The surface this nanobody covers is mostly helical, a hydrophobic patch bordered by charged side chains. It belongs to a DUF302 domain-containing protein from Rhodocyclales.

Target sequence: MEHRIESSQAQAEICFQFEAFAQRLGFTVLAVHDLGESMLRRGRAFDEAGVVYSLVSWPVVDVLLEHDPALVSCLPWRFAVYTRAGVSWLSFQPLQVPADTPPRLQGLLATVEEKLLQLADGLR

Starting nanobody: QVQLAETGGGLVQPGGARTLSCAASESLDGIIFMGWYRQAPGKPRELVAEIEGDGRLHYGDSLKGRFTISRDNAANTVNLQMNNLAPEDTALYYCNAFVDRDDQFYLYWGQGTQVTVSS

A model of the two together, with the target as the first chain:
Amino acid sequence: MEHRIESSQAQAEICFQFEAFAQRLGFTVLAVHDLGESMLRRGRAFDEAGVVYSLVSWPVVDVLLEHDPALVSCLPWRFAVYTRAGVSWLSFQPLQVPADTPPRLQGLLATVEEKLLQLADGLR
Amino acid sequence: QVQLAETGGGLVQPGGARTLSCAASESLDGIIFMGWYRQAPGKPRELVAEIEGDGRLHYGDSLKGRFTISRDNAANTVNLQMNNLAPEDTALYYCNAFVDRDDQFYLYWGQGTQVTVSS
């Protein structure tokens, strides 16, 4: 289930803080995709900000790939920081894994989802 | 830094029994799971047994009640009781622990202890 959380901070300030907050919760930022800027560079009128972070938790990745290397196709986690009508928003989805993924790994992924909620809460 | 130390490996006769023990160098809080894996020569590493922080147990499919995992919280150890050992159980046995502490995930592995079942 996607999570969407309103923030009182300016989107640029959230982005400035993002990597430090993610690192404190054990996430590594692998990539930053500024899609809002990309829209403008394509010549499209776009008055909102839209940034997507690709994240991993390396210990969790180790466990998932030890179980099944094919789970690499489900990685990384994505976390968006964007604006809508001048209001800053944070959004992310839990990792989408096959339904036959063992319950012990699904439980671990639920714990990661809780940490992503903590990340969003710290950036509100 | 937490370290895991396995003991109890060695040479054993077919049909014999062994208890492997894994001790953590300090008390672990936030345990998500602890467990045992094994790797035989030329084979991928496989789950043997795992105990979750809430006490739920998981066993690898090929072990069929011959192996029992338990945890002693007071001693910071996880033990693997292995019964009716056969040559196919010959492997390097690794302990691991996955914990959530200080808002971080950690995965620890031991160095492994060899169990050899002579034919």

Every structure and outcome here is a computed prediction, untested at the bench. Numbering runs sequentially along each chain, and residues belong to the binder unless marked as the target's. Each candidate is built on and compared with the parent sequence, the best design so far.

## Positions 52, 105 and 106

Are arginine in place of Glu52, leucine in place of Phe105 and valine in place of Tyr106 an improvement? No, they are a predicted step backward. Leu105 keeps the ring's contacts with target Thr111 and Lys115 but loses target Pro59, Val60 and Val112. Positions 52 and 106 remain peripheral, while Phe33, Glu50 and Leu107 lose packing, suggesting a looser interface.

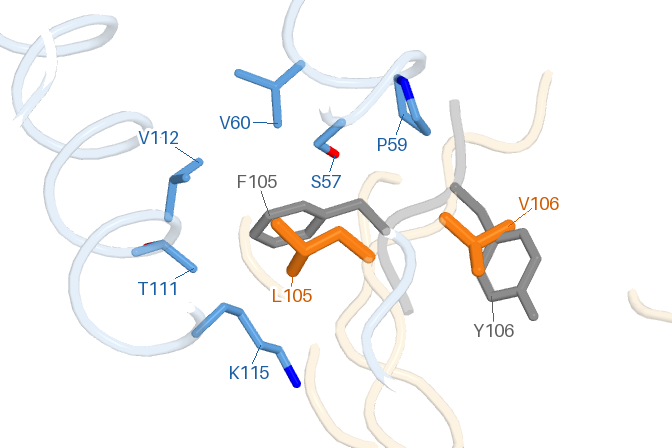
Leucine replaces Phe105 and valine replaces Tyr106 near target Pro59 and Lys115, with old side chains gray, new ones orange and target residues blue. Throughout, dashed lines are the polar contacts of just the one model drawn; the text goes by what most predictions agree on, which may be fewer bonds.

## Positions 100, 102 and 104

How do leucine in place of Asp100, glycine in place of Asp102 and alanine in place of Gln104 affect binding? Predicted binding falls sharply, and no reliable complex emerges. Losing Asp100's salt bridge to target Lys115 and Gln104's hydrogen bonds to the target backbone may be responsible.

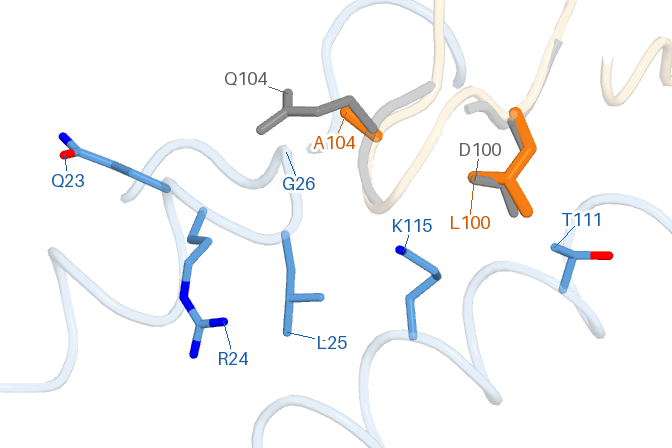
Alanine replaces Gln104 and leucine replaces Asp100 near target Gln23, Arg24 and Lys115.

## Positions 98, 103 and 105

Do leucine in place of Phe98, serine in place of Asp103 and leucine in place of Phe105 give better affinity? Yes, predicted affinity improves, making this the parent sequence. Ser103 keeps the backbone hydrogen bond to target Lys115, and Gln104 gains contact with target Gly26. Yet both leucines touch less of the hydrophobic patch than the rings did, so the contacts don't readily explain the gain.

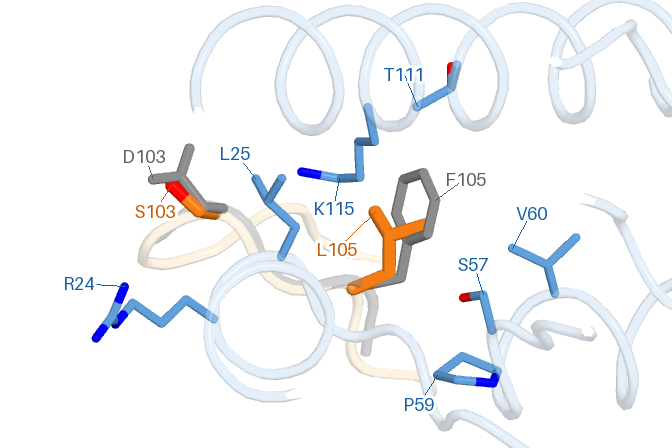
Leucine replaces Phe105 and serine replaces Asp103 near target Leu25, Pro59 and Lys115.

## Positions 33 and 100

Aspartate in place of Phe33 and serine in place of Asp100: good idea or bad? Bad; modelled binding drops steeply, leaving the placement uncertain. A charge is probably a poor partner for target Val63, where Phe33 rests, and serine cannot form the salt bridge to target Lys115.

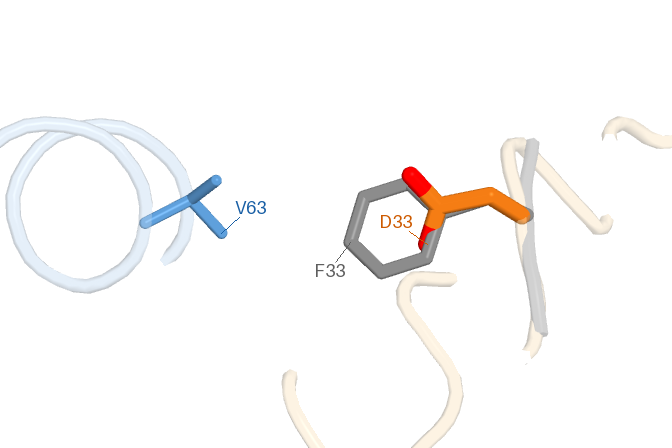
Aspartate replaces Phe33 beside target Val63, overlaid on the parent's pose.

## Positions 52 and 105

Would leucine in place of Glu52 and asparagine in place of Leu105 impair recognition? Yes, severely in the prediction, which finds no dependable pose. Glu52 only grazes target Arg104, so the likelier cost is a polar amide where leucine lay against target Pro59 and Lys115.

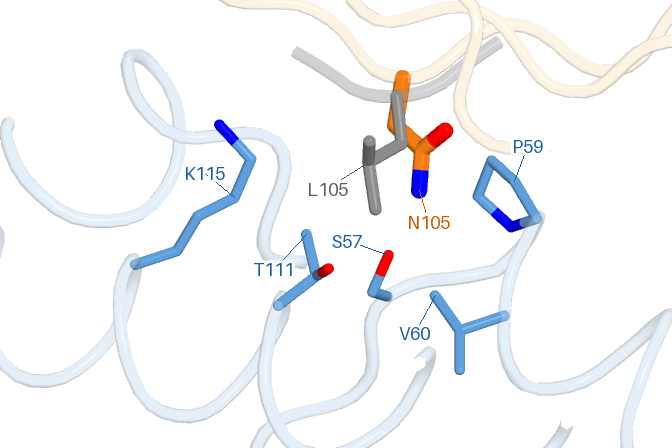
Asparagine replaces Leu105 near target Pro59 and Lys115, overlaid on the parent's pose.

## Positions 102 and 105

Do glycine in place of Asp102 and phenylalanine in place of Leu105 improve on the parent sequence? No, they are a large predicted step backward. The restored ring adds contacts with target Val60, Leu108, Thr111 and Val112, and the backbone hydrogen bond to target Lys115 moves from Ser103 to Gly102. Richer packing doesn't explain a loss; perhaps glycine makes CDR3 too flexible.

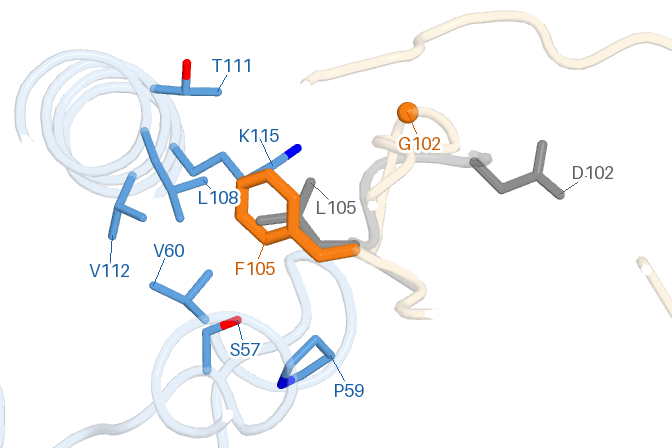
Phenylalanine replaces Leu105 and glycine replaces Asp102 near target Val60, Val112 and Lys115.

## Positions 56 and 104

What do threonine in place of Arg56 and arginine in place of Gln104 do to binding? It is predicted to become more favorable, and both changes carry forward. Position 56 makes no lasting contact either way. Binder Arg104 keeps the hydrogen bond to target Gln23's backbone, adds one to target Arg24's, and lies along target Arg24, Leu25 and Gly26. Its reach and multiple donors plausibly suit these backbone carbonyls.

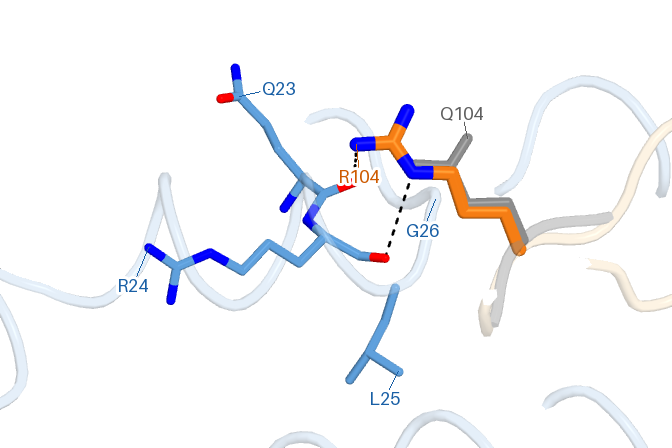
Arginine replaces Gln104 beside target Gln23, Arg24, Leu25 and Gly26.

## Positions 58 and 100

Do tyrosine in place of His58 and leucine in place of Asp100 raise affinity? No, predicted affinity is poorer. Tyrosine leans on target Arg104 just as histidine did, but Leu100 only brushes target Lys115, pointing to the lost salt bridge.

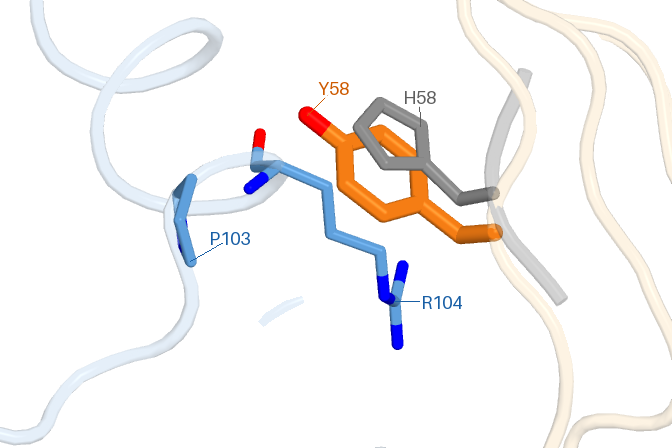
Tyrosine replaces His58 beside target Pro103 and Arg104.

## Positions 32, 33 and 104

Is it a good idea to put alanine in place of Ile32, isoleucine in place of Phe33 and aspartate in place of Arg104? No; computed binding plunges, with no convincing pose. Aspartate cannot donate arginine's hydrogen bonds to the target backbone, and removing the ring beside target Val63 may add to the damage.

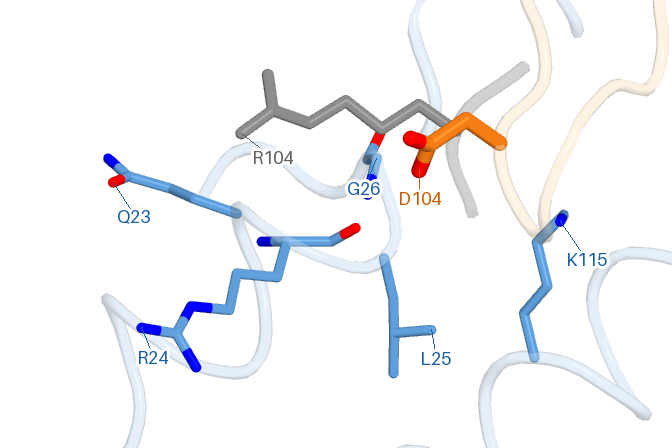
Aspartate replaces binder Arg104 near target Gln23, Arg24 and Gly26.

## Positions 32 and 33

Would serine in place of Ile32 and leucine in place of Phe33 hurt recognition? Yes, it is predicted to suffer badly, and the binder finds no clear placement. Ile32 only skims target Leu108 and Thr111, while Phe33 meets target Val63. This CDR1 pair may support the binder's loops as well as touch the target.

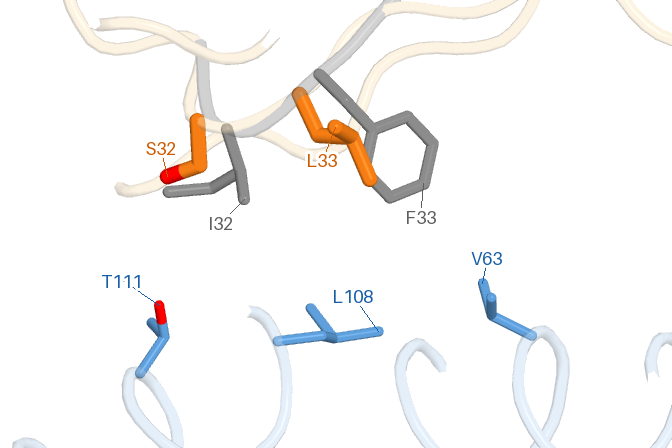
Leucine replaces Phe33 and serine replaces Ile32 near target Val63, Leu108 and Thr111.

## Positions 103, 106 and 107

Is a candidate with tyrosine in place of Ser103, tryptophan in place of Tyr106 and phenylalanine in place of Leu107 an improvement? No, it is a major predicted setback, without a trustworthy pose. Three larger side chains may crowd Ser103's backbone bond to target Lys115 and Leu107's seat on target Pro59 and Val63.

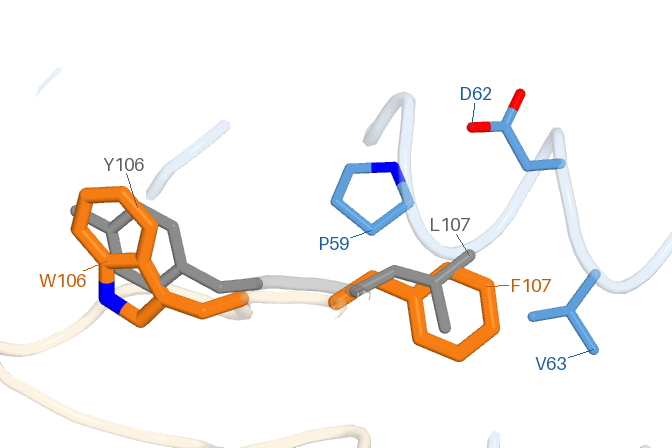
Phenylalanine replaces Leu107 and tryptophan replaces Tyr106 near target Pro59, Asp62 and Val63.

## Positions 104, 105 and 106

How does binding respond to tyrosine in place of Arg104, arginine in place of Leu105 and valine in place of Tyr106? It becomes far less favorable in the model, and the pose is unreliable. Tyrosine probably cannot reproduce arginine's hydrogen bonds, and Arg105 brings positive charge where leucine touched the positive target Lys115.

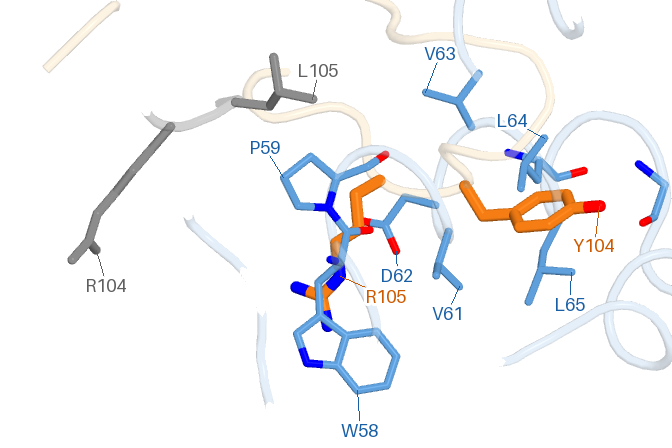
Arginine replaces Leu105 and tyrosine replaces Arg104, overlaid on the parent's pose with target Trp58, Pro59 and Asp62.

## Positions 104 and 105

Do glutamate in place of Arg104 and proline in place of Leu105 give better affinity? No, predicted affinity is about equal, and the parent sequence stays. The binder docks differently: Glu104 leaves the target's Gln23 region for a salt bridge with target Arg104, while Pro105 trades target Thr111 and Lys115 for target Val63 and Leu105. The tie therefore says little about tolerance in the original pose.

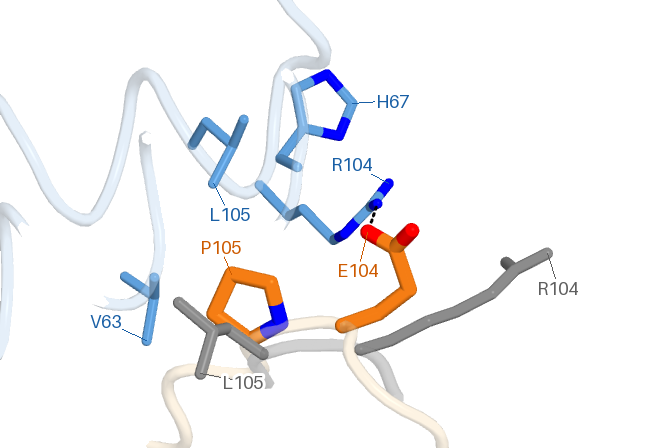
Proline replaces Leu105 and glutamate replaces Arg104 near target Val63 and Arg104, with the old binder laid onto the new pose.

## Positions 98 and 100

Isoleucine in place of Leu98 and proline in place of Asp100: good move or bad? Bad; predicted binding is much weaker, with no settled pose. Leu98 has only glancing contacts to lose, whereas proline removes the charge paired with target Lys115 and may distort CDR3.

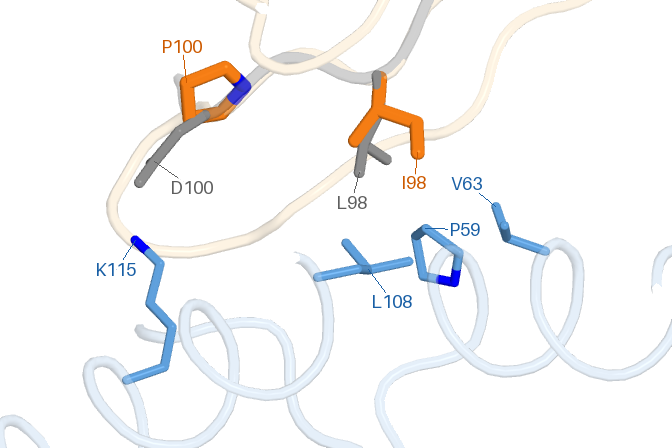
Isoleucine replaces Leu98 and proline replaces Asp100 near target Pro59, Leu108 and Lys115, overlaid on the parent's pose.

## Positions 58 and 98

Would serine in place of His58 and methionine in place of Leu98 impair recognition? No, it is predicted to improve, and this becomes the parent sequence. Ser58 largely lets go of target Arg104, but Met98 settles against target Pro59, Val60 and Leu108, a patch leucine hardly reached. Its flexible, unbranched chain may fit better, though neither change is tested alone.

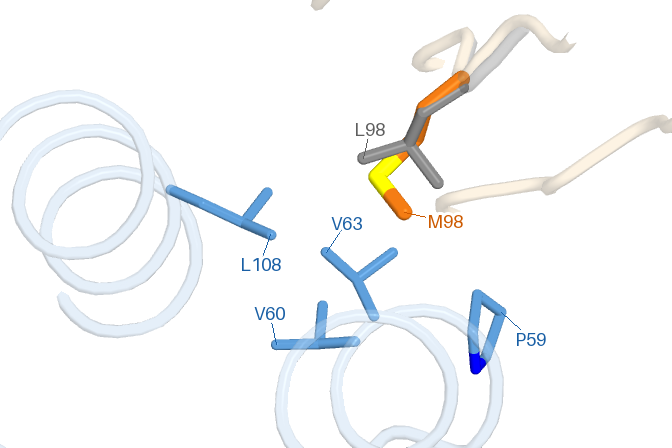
Methionine replaces Leu98 among target Pro59, Val60, Val63 and Leu108.

## Positions 50, 103 and 105

Are phenylalanine in place of Glu50, lysine in place of Ser103 and isoleucine in place of Leu105 a step forward? No, the prediction is far worse and yields no credible complex. Phenylalanine cannot keep Glu50's salt bridge to target Arg104, and Lys103 may repel target Lys115.

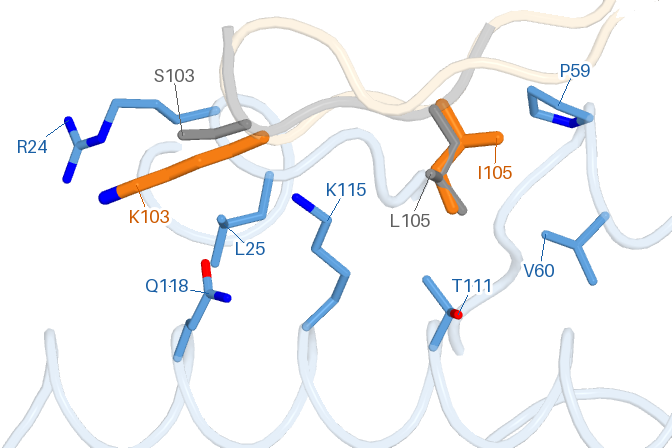
Isoleucine replaces Leu105 and lysine replaces Ser103 near target Thr111 and Lys115, overlaid on the parent's pose.

## Positions 100 and 105

How do asparagine in place of Asp100 and valine in place of Leu105 affect binding? Its computed favorability drops sharply, leaving the pose undefined. Both changes look mild, but asparagine lacks the charge that pairs with target Lys115, and valine may be too short to reach target Thr111 and Lys115.

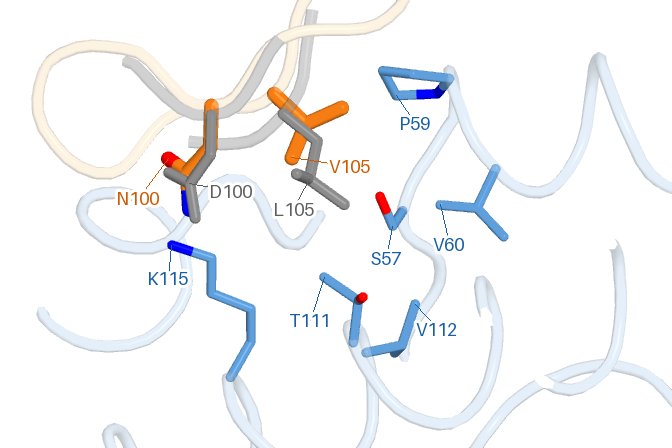
Valine replaces Leu105 and asparagine replaces Asp100 near target Thr111 and Lys115, overlaid on the parent's pose.

## What this target wants

The best design carries Thr56, Ser58, Met98, Ser103, Arg104 and Leu105. It is predicted to bind far better than the starting nanobody, with a confidently modelled interface.

Final sequence: QVQLAETGGGLVQPGGARTLSCAASESLDGIIFMGWYRQAPGKPRELVAEIEGDGTLSYGDSLKGRFTISRDNAANTVNLQMNNLAPEDTALYYCNAMVDRDSRLYLYWGQGTQVTVSS

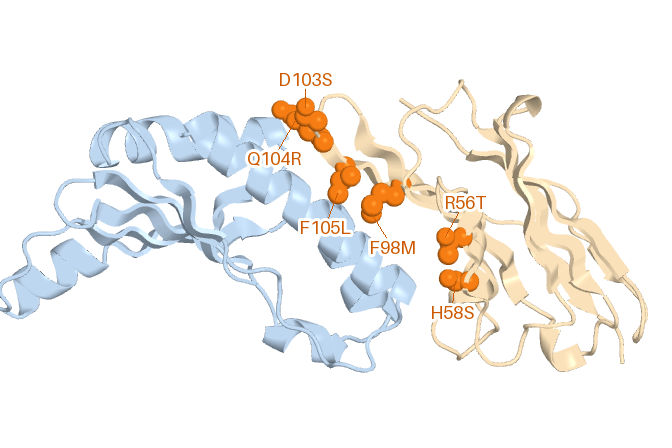
The final complex shows the target in pale blue, the binder in pale orange and the changed side chains as orange spheres.

The predictions favor a nonpolar, non-aromatic center in CDR3: Met98 against target Pro59, Val60 and Leu108, Leu105 against target Thr111 and Lys115, and Leu107 against target Pro59 and Val63. Around it sit three salt bridges: Asp100 to target Lys115, Glu50 to target Arg104 and Arg45 to target Glu66. Framework Tyr37 and Leu47 add packing. A small residue at 103 and a long hydrogen-bond donor at 104 complete the favored pattern.

The predictions argue against neutralizing Asp100 or replacing Phe33, since every candidate that does either loses ground. They also discourage polar or charged residues at 105 and extra bulk at 103. Because the changes always come in groups, these preferences for individual positions remain inferences.